The target is a metal dependent phosphohydrolase from Archaea.

Target sequence: MEGVVAEARRVARESLGSDFDHGYPHVERVRKWAWEIVREEGLKVDPLVLDLSVYLHDVGRVIGEPHAYYSAVFAAGFLRRWGLDDAVVEKVVNAIEYHSFSYSRSKKVWPMSTEALVLSDADKLDALGVVGFLRVFAYNWKTGGSMDDIIRHFHEKIFRLKDLMHFSYSKRKAEELTSRVERVVKELVEELSSSGKES

Starting minibinder sequence: MARIFFKFLKFFRKFLNSDGFSEEEFNRAFIRFEVMQTILEYMIEETGDEEARREYERDLEELREVEEEIKEKARR

The two are predicted to dock like this:
């Protein structure tokens, strides 16, 4: 068990690389959020299921979208080769599929476990606050998104993530972090409008 | 060639065309190969669609050929 978690971490670290927005640093921040939620809510979780779900949830980004699907497929194949119990594999696969709102809704994936709920909340918390602000811009500069598209993305998705939280602790943190990112986006829009008026 | 595999081909060809590469770059290439191989093997096992299976099998074969090219380059 200890060996499989270490290997999952290594695969995530090496396959995703060091990018701030969607690389291994994101995975580590999600892990910190996940265990903070568990602690603050007094939840009972299987540490094996939770850590495997966290480490493997984004590995499918190596392939592309839908990354939740490819991450789940990898997890199934990888964990079966390690001989893990089918119940553990199913929970990890479910948690990974569920963590993506768009994917889980389109495929009618329902959470099987507390670990799935924790991963979902933890992943969304990393999209908020000043960290989330930087992630959005780091990603969009690599993929060519326009400023208008970026600002729309904040309003249509990022500012709504707090409403998808499953735990009271997660909701409180999400509200705090949403307020922070809202302030930064507002200041950005105001500065851009002032520059436009001067030209 | 599958749309998914194109992204891996682009990454691996950058590696093949370089005159120098770090140990880190080499390790990342092979871990990403391992990820893609695991995914393709699972999809081959699970699909009931024979046409899709044949396509995945062709993608897996090509991925393995590119891996051998990278190994040969690393030995030189």

All structures and outcomes here are computed predictions of the interface, and none has been confirmed by experiment.

The first mutant makes Arg32Lys, Glu34Lys, Ile39Lys and Tyr42Leu in helix 2 of the starting design, our initial parent. Arg32 touches target Ser15 and Val62, Glu34 lies near target Glu7, Ile39 rests against target Ile63, Tyr70, Val73 and Phe74, and Tyr42 covers target Val73 and Ala76. The modelled interface deteriorates sharply. The binder shifts, Lys32, Lys39 and Leu42 only graze the target, and Lys34 meets target Phe74 near the positive Arg81. Putting a charge into the hydrophobic patch at position 39 is a likely cause, though the edits are not separated.

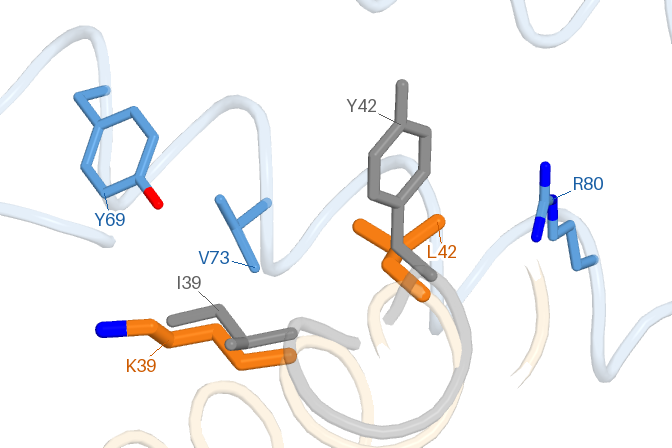
Ile39Lys and Tyr42Leu near target Tyr69, Val73 and Arg80, with the old binder laid onto the new pose, old side chains in gray, new ones in orange and target residues in blue. Only one of the repeated predictions is pictured each time, with dashes for its possible hydrogen bonds; the description keeps to bonds found in a majority of the models.

Next come Glu34Ser and Glu41Ile, both in helix 2. Glu34 sits near the similarly charged target Glu7, while Glu41 forms a salt bridge with target Arg81. The pair is expected to reduce affinity. Neither new residue keeps a stable contact, so losing the salt bridge probably outweighs any relief from repulsion.

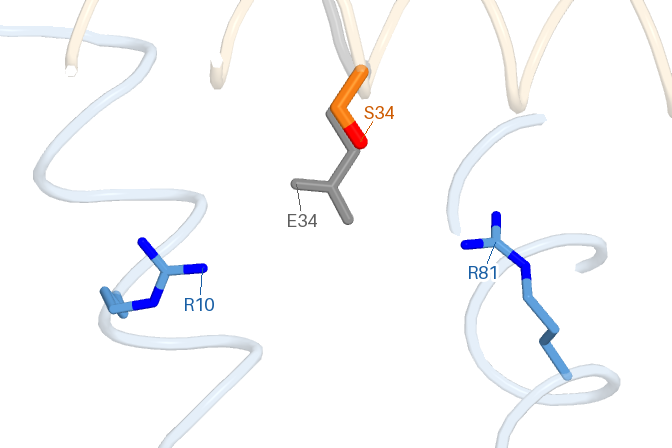
Glu34Ser with target Arg10 and Arg81.

Tyr42Phe and Glu46Asp alter the ring lying on target Val73 and Ala76 and the acid paired with target Arg80. The modelled interface deteriorates. Phe42 keeps the ring's contacts, while the shorter Asp46 loses the salt bridge. Either edit could be responsible, since the tyrosine hydroxyl may matter in ways the contacts do not show.

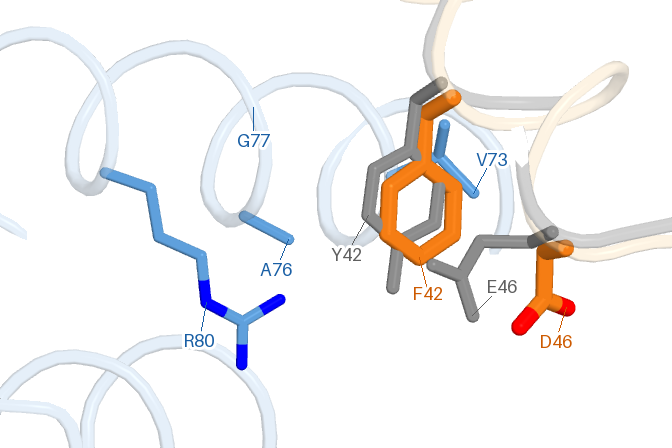
Tyr42Phe and Glu46Asp with target Val73, Ala76, Gly77 and Arg80.

Another mutant combines Ile4Ser and Lys7Arg in helix 1 with Thr38Arg and Glu46Asp in helix 2. Ile4 brushes target Ile63 and Tyr70, Lys7 has no stable partner, and Glu46 pairs with target Arg80. Thr38 fits against target Phe74, Gly77 and Arg81, hydrogen bonding to the last. These edits are expected to reduce affinity greatly. Of the new residues only Arg38 holds a contact, on target Phe74, and it brings its charge close to target Arg81. A long cation plausibly suits this snug site poorly.

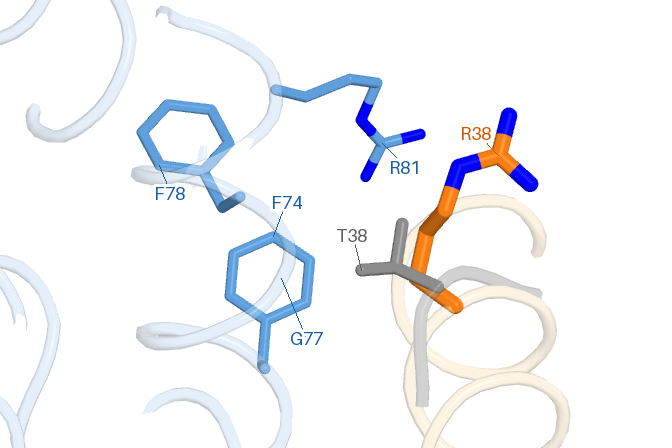
Thr38Arg with target Phe74, Gly77, Phe78 and Arg81.

Thr38Asn changes only that threonine, nestled among target Phe74, Gly77 and Arg81. The modelled interface deteriorates severely. Asn38 still touches Phe74 and hydrogen bonds to Arg81, but loses the close fit against Gly77 and Arg81. A hydrogen bond alone seems insufficient here, and threonine's branched shape and methyl group probably supply the fit.

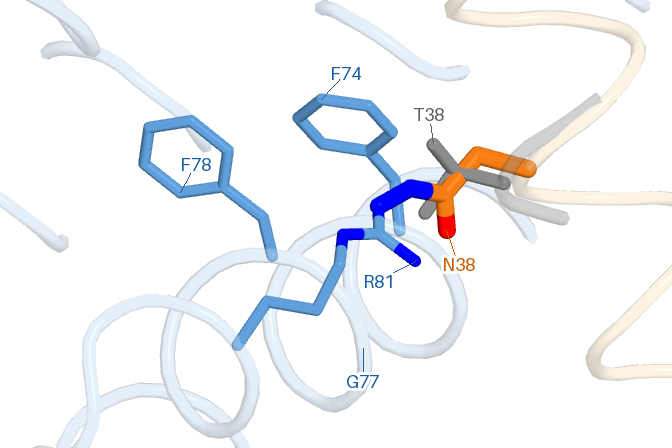
Thr38Asn with target Phe74, Gly77, Phe78 and Arg81.

Tyr42Phe now appears with Glu46Ile, replacing the tyrosine on target Val73 and Ala76 and the partner of target Arg80. This mutant is expected to reduce affinity. Phe42 additionally reaches target Gly77 and Arg80, while Ile46 makes no lasting contact. The wider ring contact apparently cannot make up for the missing hydroxyl, the change at 46, or both.

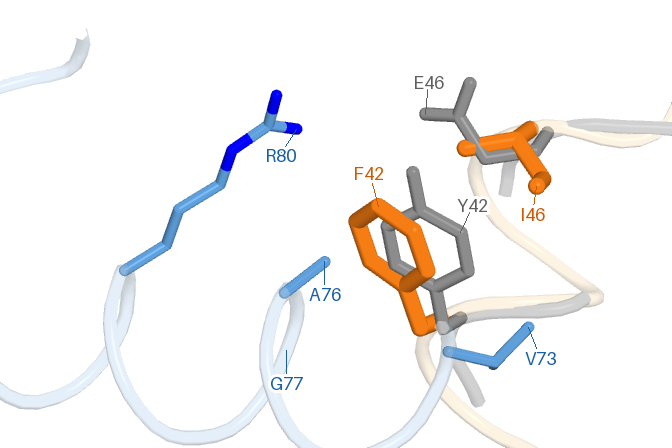
Tyr42Phe and Glu46Ile with target Val73, Ala76, Gly77 and Arg80.

Consider Ile31Ala with Ile39Arg. In helix 2, Ile31 lies against target Val11, Glu14 and Ser15, and Ile39 against target Ile63, Tyr70, Val73 and Phe74. The modelled interface deteriorates drastically. The binder can no longer be placed reliably, so its contacts cannot be interpreted. As with lysine, a charge at 39 is probably costly to bury, and alanine at 31 may give up useful packing.

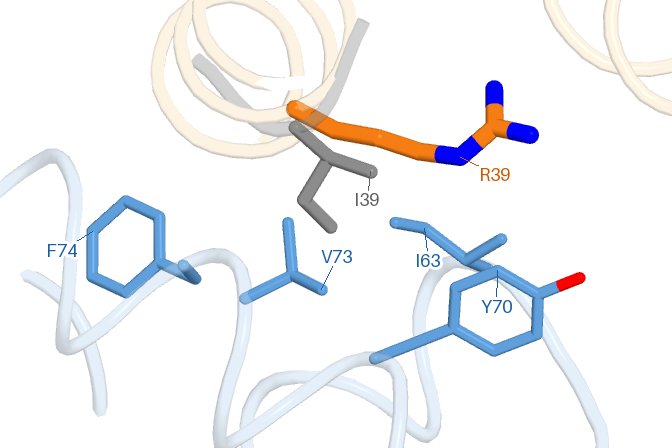
Ile39Arg with target Ile63, Tyr70, Val73 and Phe74.

Ile4Pro and Met43Leu replace a helix 1 residue that skims target Ile63 and Tyr70 and a helix 2 residue that skims target Tyr69, Tyr70 and Val73. The edits are expected to enhance affinity, and this mutant becomes the parent. Leu43 settles onto Val73, Pro4 only brushes Tyr70, and binder Val35 and Tyr42 gain contacts with target Val62 and Gly77, respectively. Leucine may seat more firmly than flexible methionine, and proline is often tolerated near the start of a helix, but neither edit is isolated.

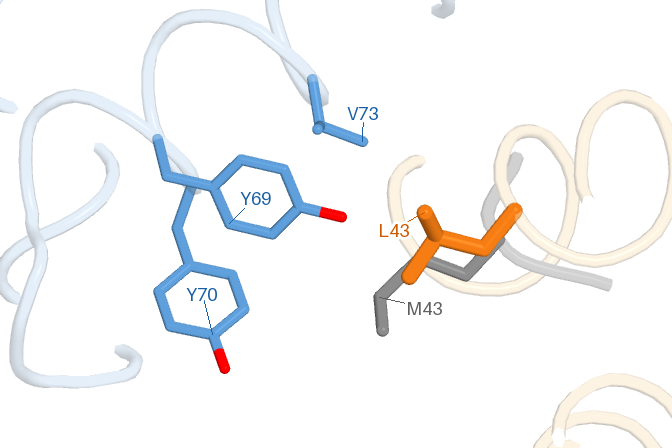
Met43Leu with target Tyr69, Tyr70 and Val73.

The following mutant carries Ile31Met and Ile39Met. In this parent, Ile31 touches target Val11, Glu14 and Ser15, and Ile39 touches target Ile63, Val73 and Phe74. The modelled interface improves, and both edits are carried forward. Met31 keeps the same partners and Met39 adds target Tyr70, although binder Val35 loses target Val62. A longer, uncharged side chain may fill the hydrophobic patch better, but either methionine could contribute.

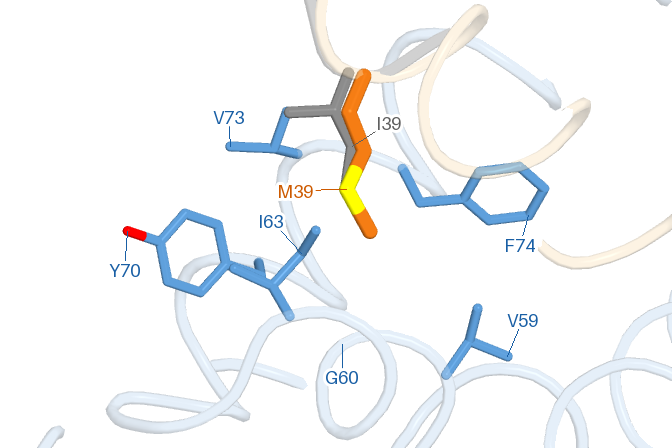
Ile39Met with target Val59, Gly60, Ile63, Tyr70, Val73 and Phe74.

Arg28Ser and Arg32Glu exchange two helix 2 arginines that touch target Ser15. Arg32 also hydrogen bonds to that serine's backbone and leans on target Val62. A large reduction in affinity is expected. Ser28 bonds to the backbone of target Glu14, while Glu32 keeps its packing but loses the hydrogen bond, and binder Val35 leaves target Val59. Glutamate cannot donate a hydrogen bond to a backbone carbonyl, which may explain the loss.

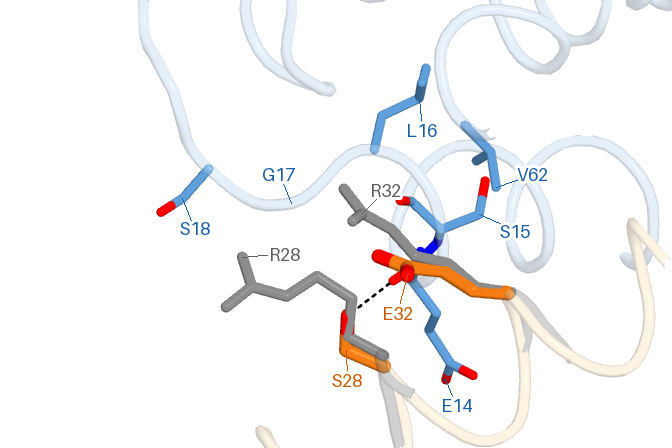
Arg32Glu and Arg28Ser with target Glu14, Ser15, Leu16 and Val62.

In helix 1, Pro4Tyr and Phe8Val change residues that rest on target Tyr70 and Val62, respectively. The modelled interface deteriorates. Tyr4 still meets Tyr70, and Val8 touches target Ile63 in place of Val62. These contacts offer no clear explanation.

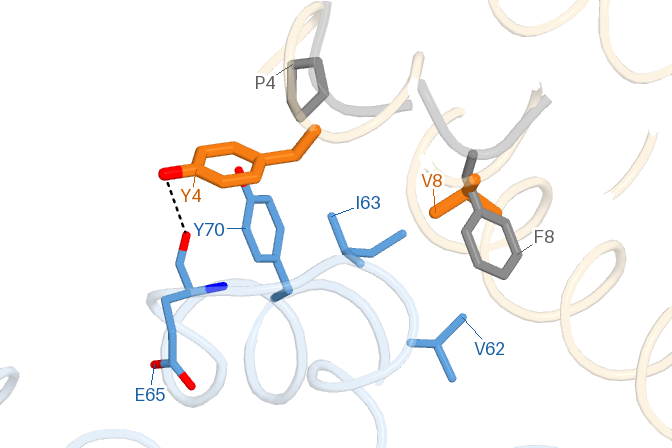
Pro4Tyr and Phe8Val with target Val62, Ile63, Glu65 and Tyr70.

Phe8Ala, on its own, removes the ring that touches target Val62. It is expected to enhance affinity and joins the parent. Ala8 contacts target Ile63, and binder Met36 picks up Val62, while binder Val35 loses target Val59. The small side chain may leave helix 2 room to settle. The previous loss therefore probably comes from tyrosine at 4 or valine's shape, rather than from the missing ring.

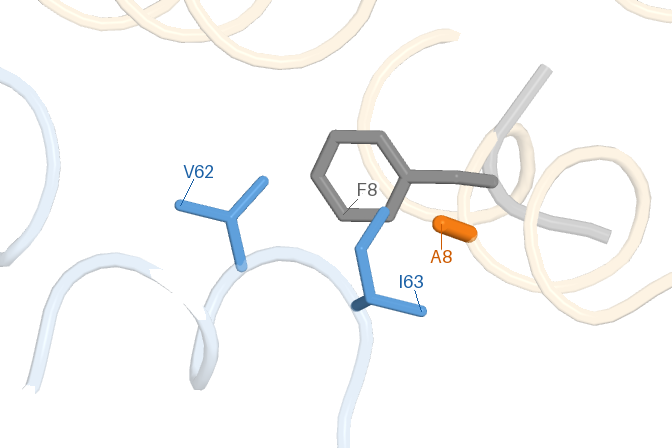
Phe8Ala with target Val62 and Ile63.

Now take Arg28Thr, Arg32Gln, Glu46Lys and Glu67Arg together. In this parent, Arg28 bonds to the backbone of target Leu16 and touches target Gly17, Arg32 bonds to the backbone of target Ser15, and Glu46 pairs with target Arg80. Glu67, in helix 3, has no stable target contact. Predicted affinity is essentially unchanged, and the parent stays. Gln32 preserves arginine's hydrogen bond and packing, suggesting that a suitable donor matters more than charge. Thr28 grazes target Glu14, Arg67 remains unengaged, and Lys46 faces the positive Arg80, so that salt bridge appears dispensable.

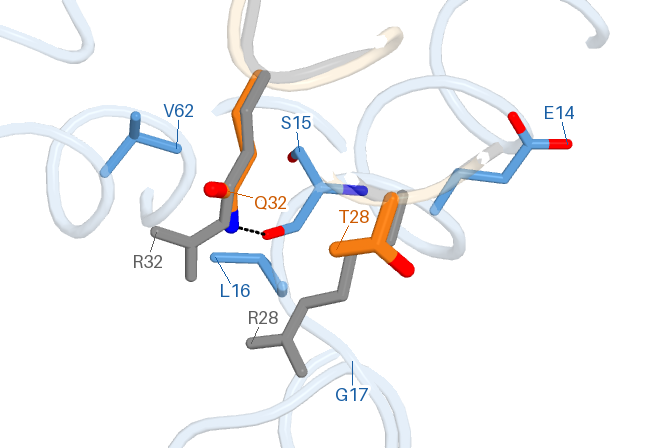
Arg32Gln and Arg28Thr with target Glu14, Ser15, Leu16, Gly17 and Val62.

A related mutant combines Arg28Ser, Phe33Asn, Glu46Lys and Glu69Met. Arg28 engages target Leu16 and Gly17, and Glu46 target Arg80, whereas Phe33 in helix 2 and Glu69 in helix 3 have no regular target partners. The modelled interface improves, and all four edits are kept. Ser28 bonds to the backbone of target Glu14, and binder Asn27 and Tyr42 gain contacts with target Glu14 and Val73, respectively. Asn33 and Met69 stay unengaged, and Lys46 again lies near Arg80. A closer fit around Glu14 may help, though no edit can take sole credit. Ser28's presence here also points to Arg32Glu as the likelier culprit in their earlier pairing.

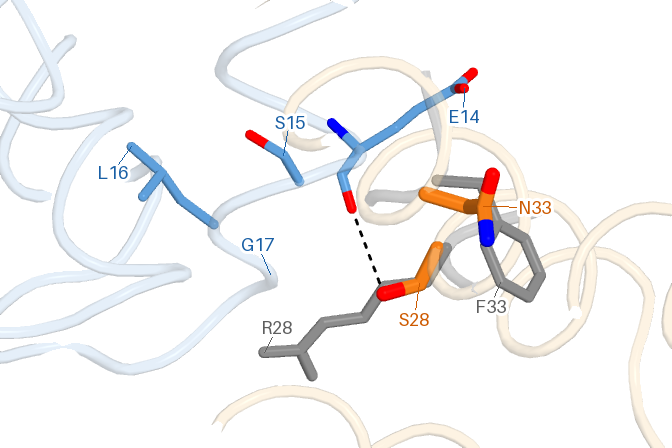
Arg28Ser and Phe33Asn with target Glu14, Ser15, Leu16 and Gly17.

Phe5Tyr, Arg32Lys, Tyr42Phe and Leu43Thr span helices 1 and 2. Phe5 lies on target Ile63 and Tyr70, Arg32 bonds to target Ser15, Tyr42 covers target Val73, Ala76 and Gly77, and Leu43 meets Val73. The combination is expected to reduce affinity. Tyr5 loses Tyr70, Lys32 keeps its packing without the backbone bond, and Thr43 scarcely reaches Val73, although Phe42 adds target Arg80. Binder Asn27 also leaves target Glu14. The missing hydrogen bond and thinner hydrophobic packing are both plausible causes.

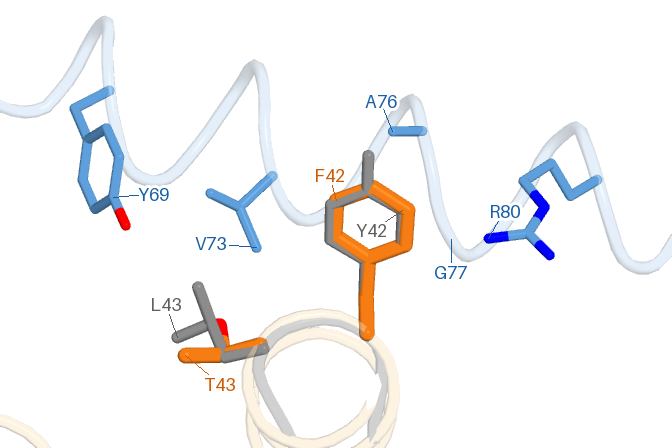
Tyr42Phe and Leu43Thr with target Tyr69, Val73, Ala76, Gly77 and Arg80.

The best design overall carries Ile4Pro, Phe8Ala, Arg28Ser, Ile31Met, Phe33Asn, Ile39Met, Met43Leu, Glu46Lys and Glu69Met. Its interface is confidently predicted, and the edits together are expected to enhance affinity greatly over the start.

Final sequence: MARPFFKALKFFRKFLNSDGFSEEEFNSAFMRNEVMQTMLEYLIEKTGDEEARREYERDLEELREVEEMIKEKARR

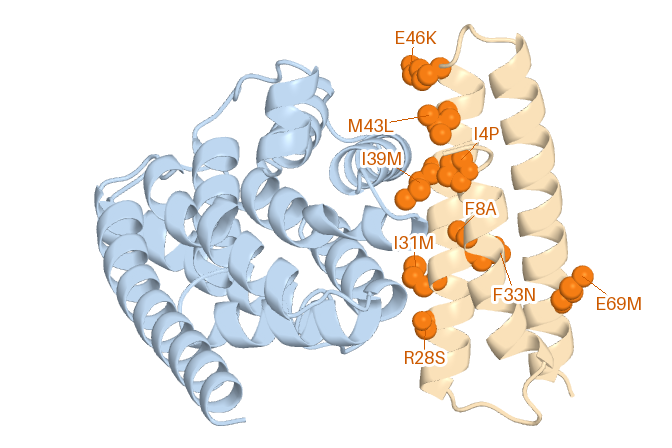
The whole final complex, with the target in pale blue, the binder in pale orange and the side chains that differ from the start as orange spheres.

For this target, the predictions favor a binder whose helix 2 lays uncharged side chains across target Ile63, Tyr70, Val73 and Phe74. Binder Met39 sits at the centre, with Val35, Met36 and Leu43 around it. Position 38 favors compact, branched threonine, and position 42 appears to prefer tyrosine, since every replacement loses ground, though always alongside other edits. Binder Glu41 seems worth keeping opposite target Arg81, whereas position 46 does not need an acid.

Around target Val11, Glu14 and Ser15, the predictions favor methionine at binder position 31, accommodate serine at 28, and prefer a donor at 32 that reaches the target backbone, as arginine and glutamine do. In helix 1, they favor Pro4 and Phe5 against target Tyr70, with a small alanine at 8. The changes they argue against are a positive charge at 39, arginine or asparagine at 38, and glutamate or lysine at 32, although of these only asparagine at 38 is tested alone.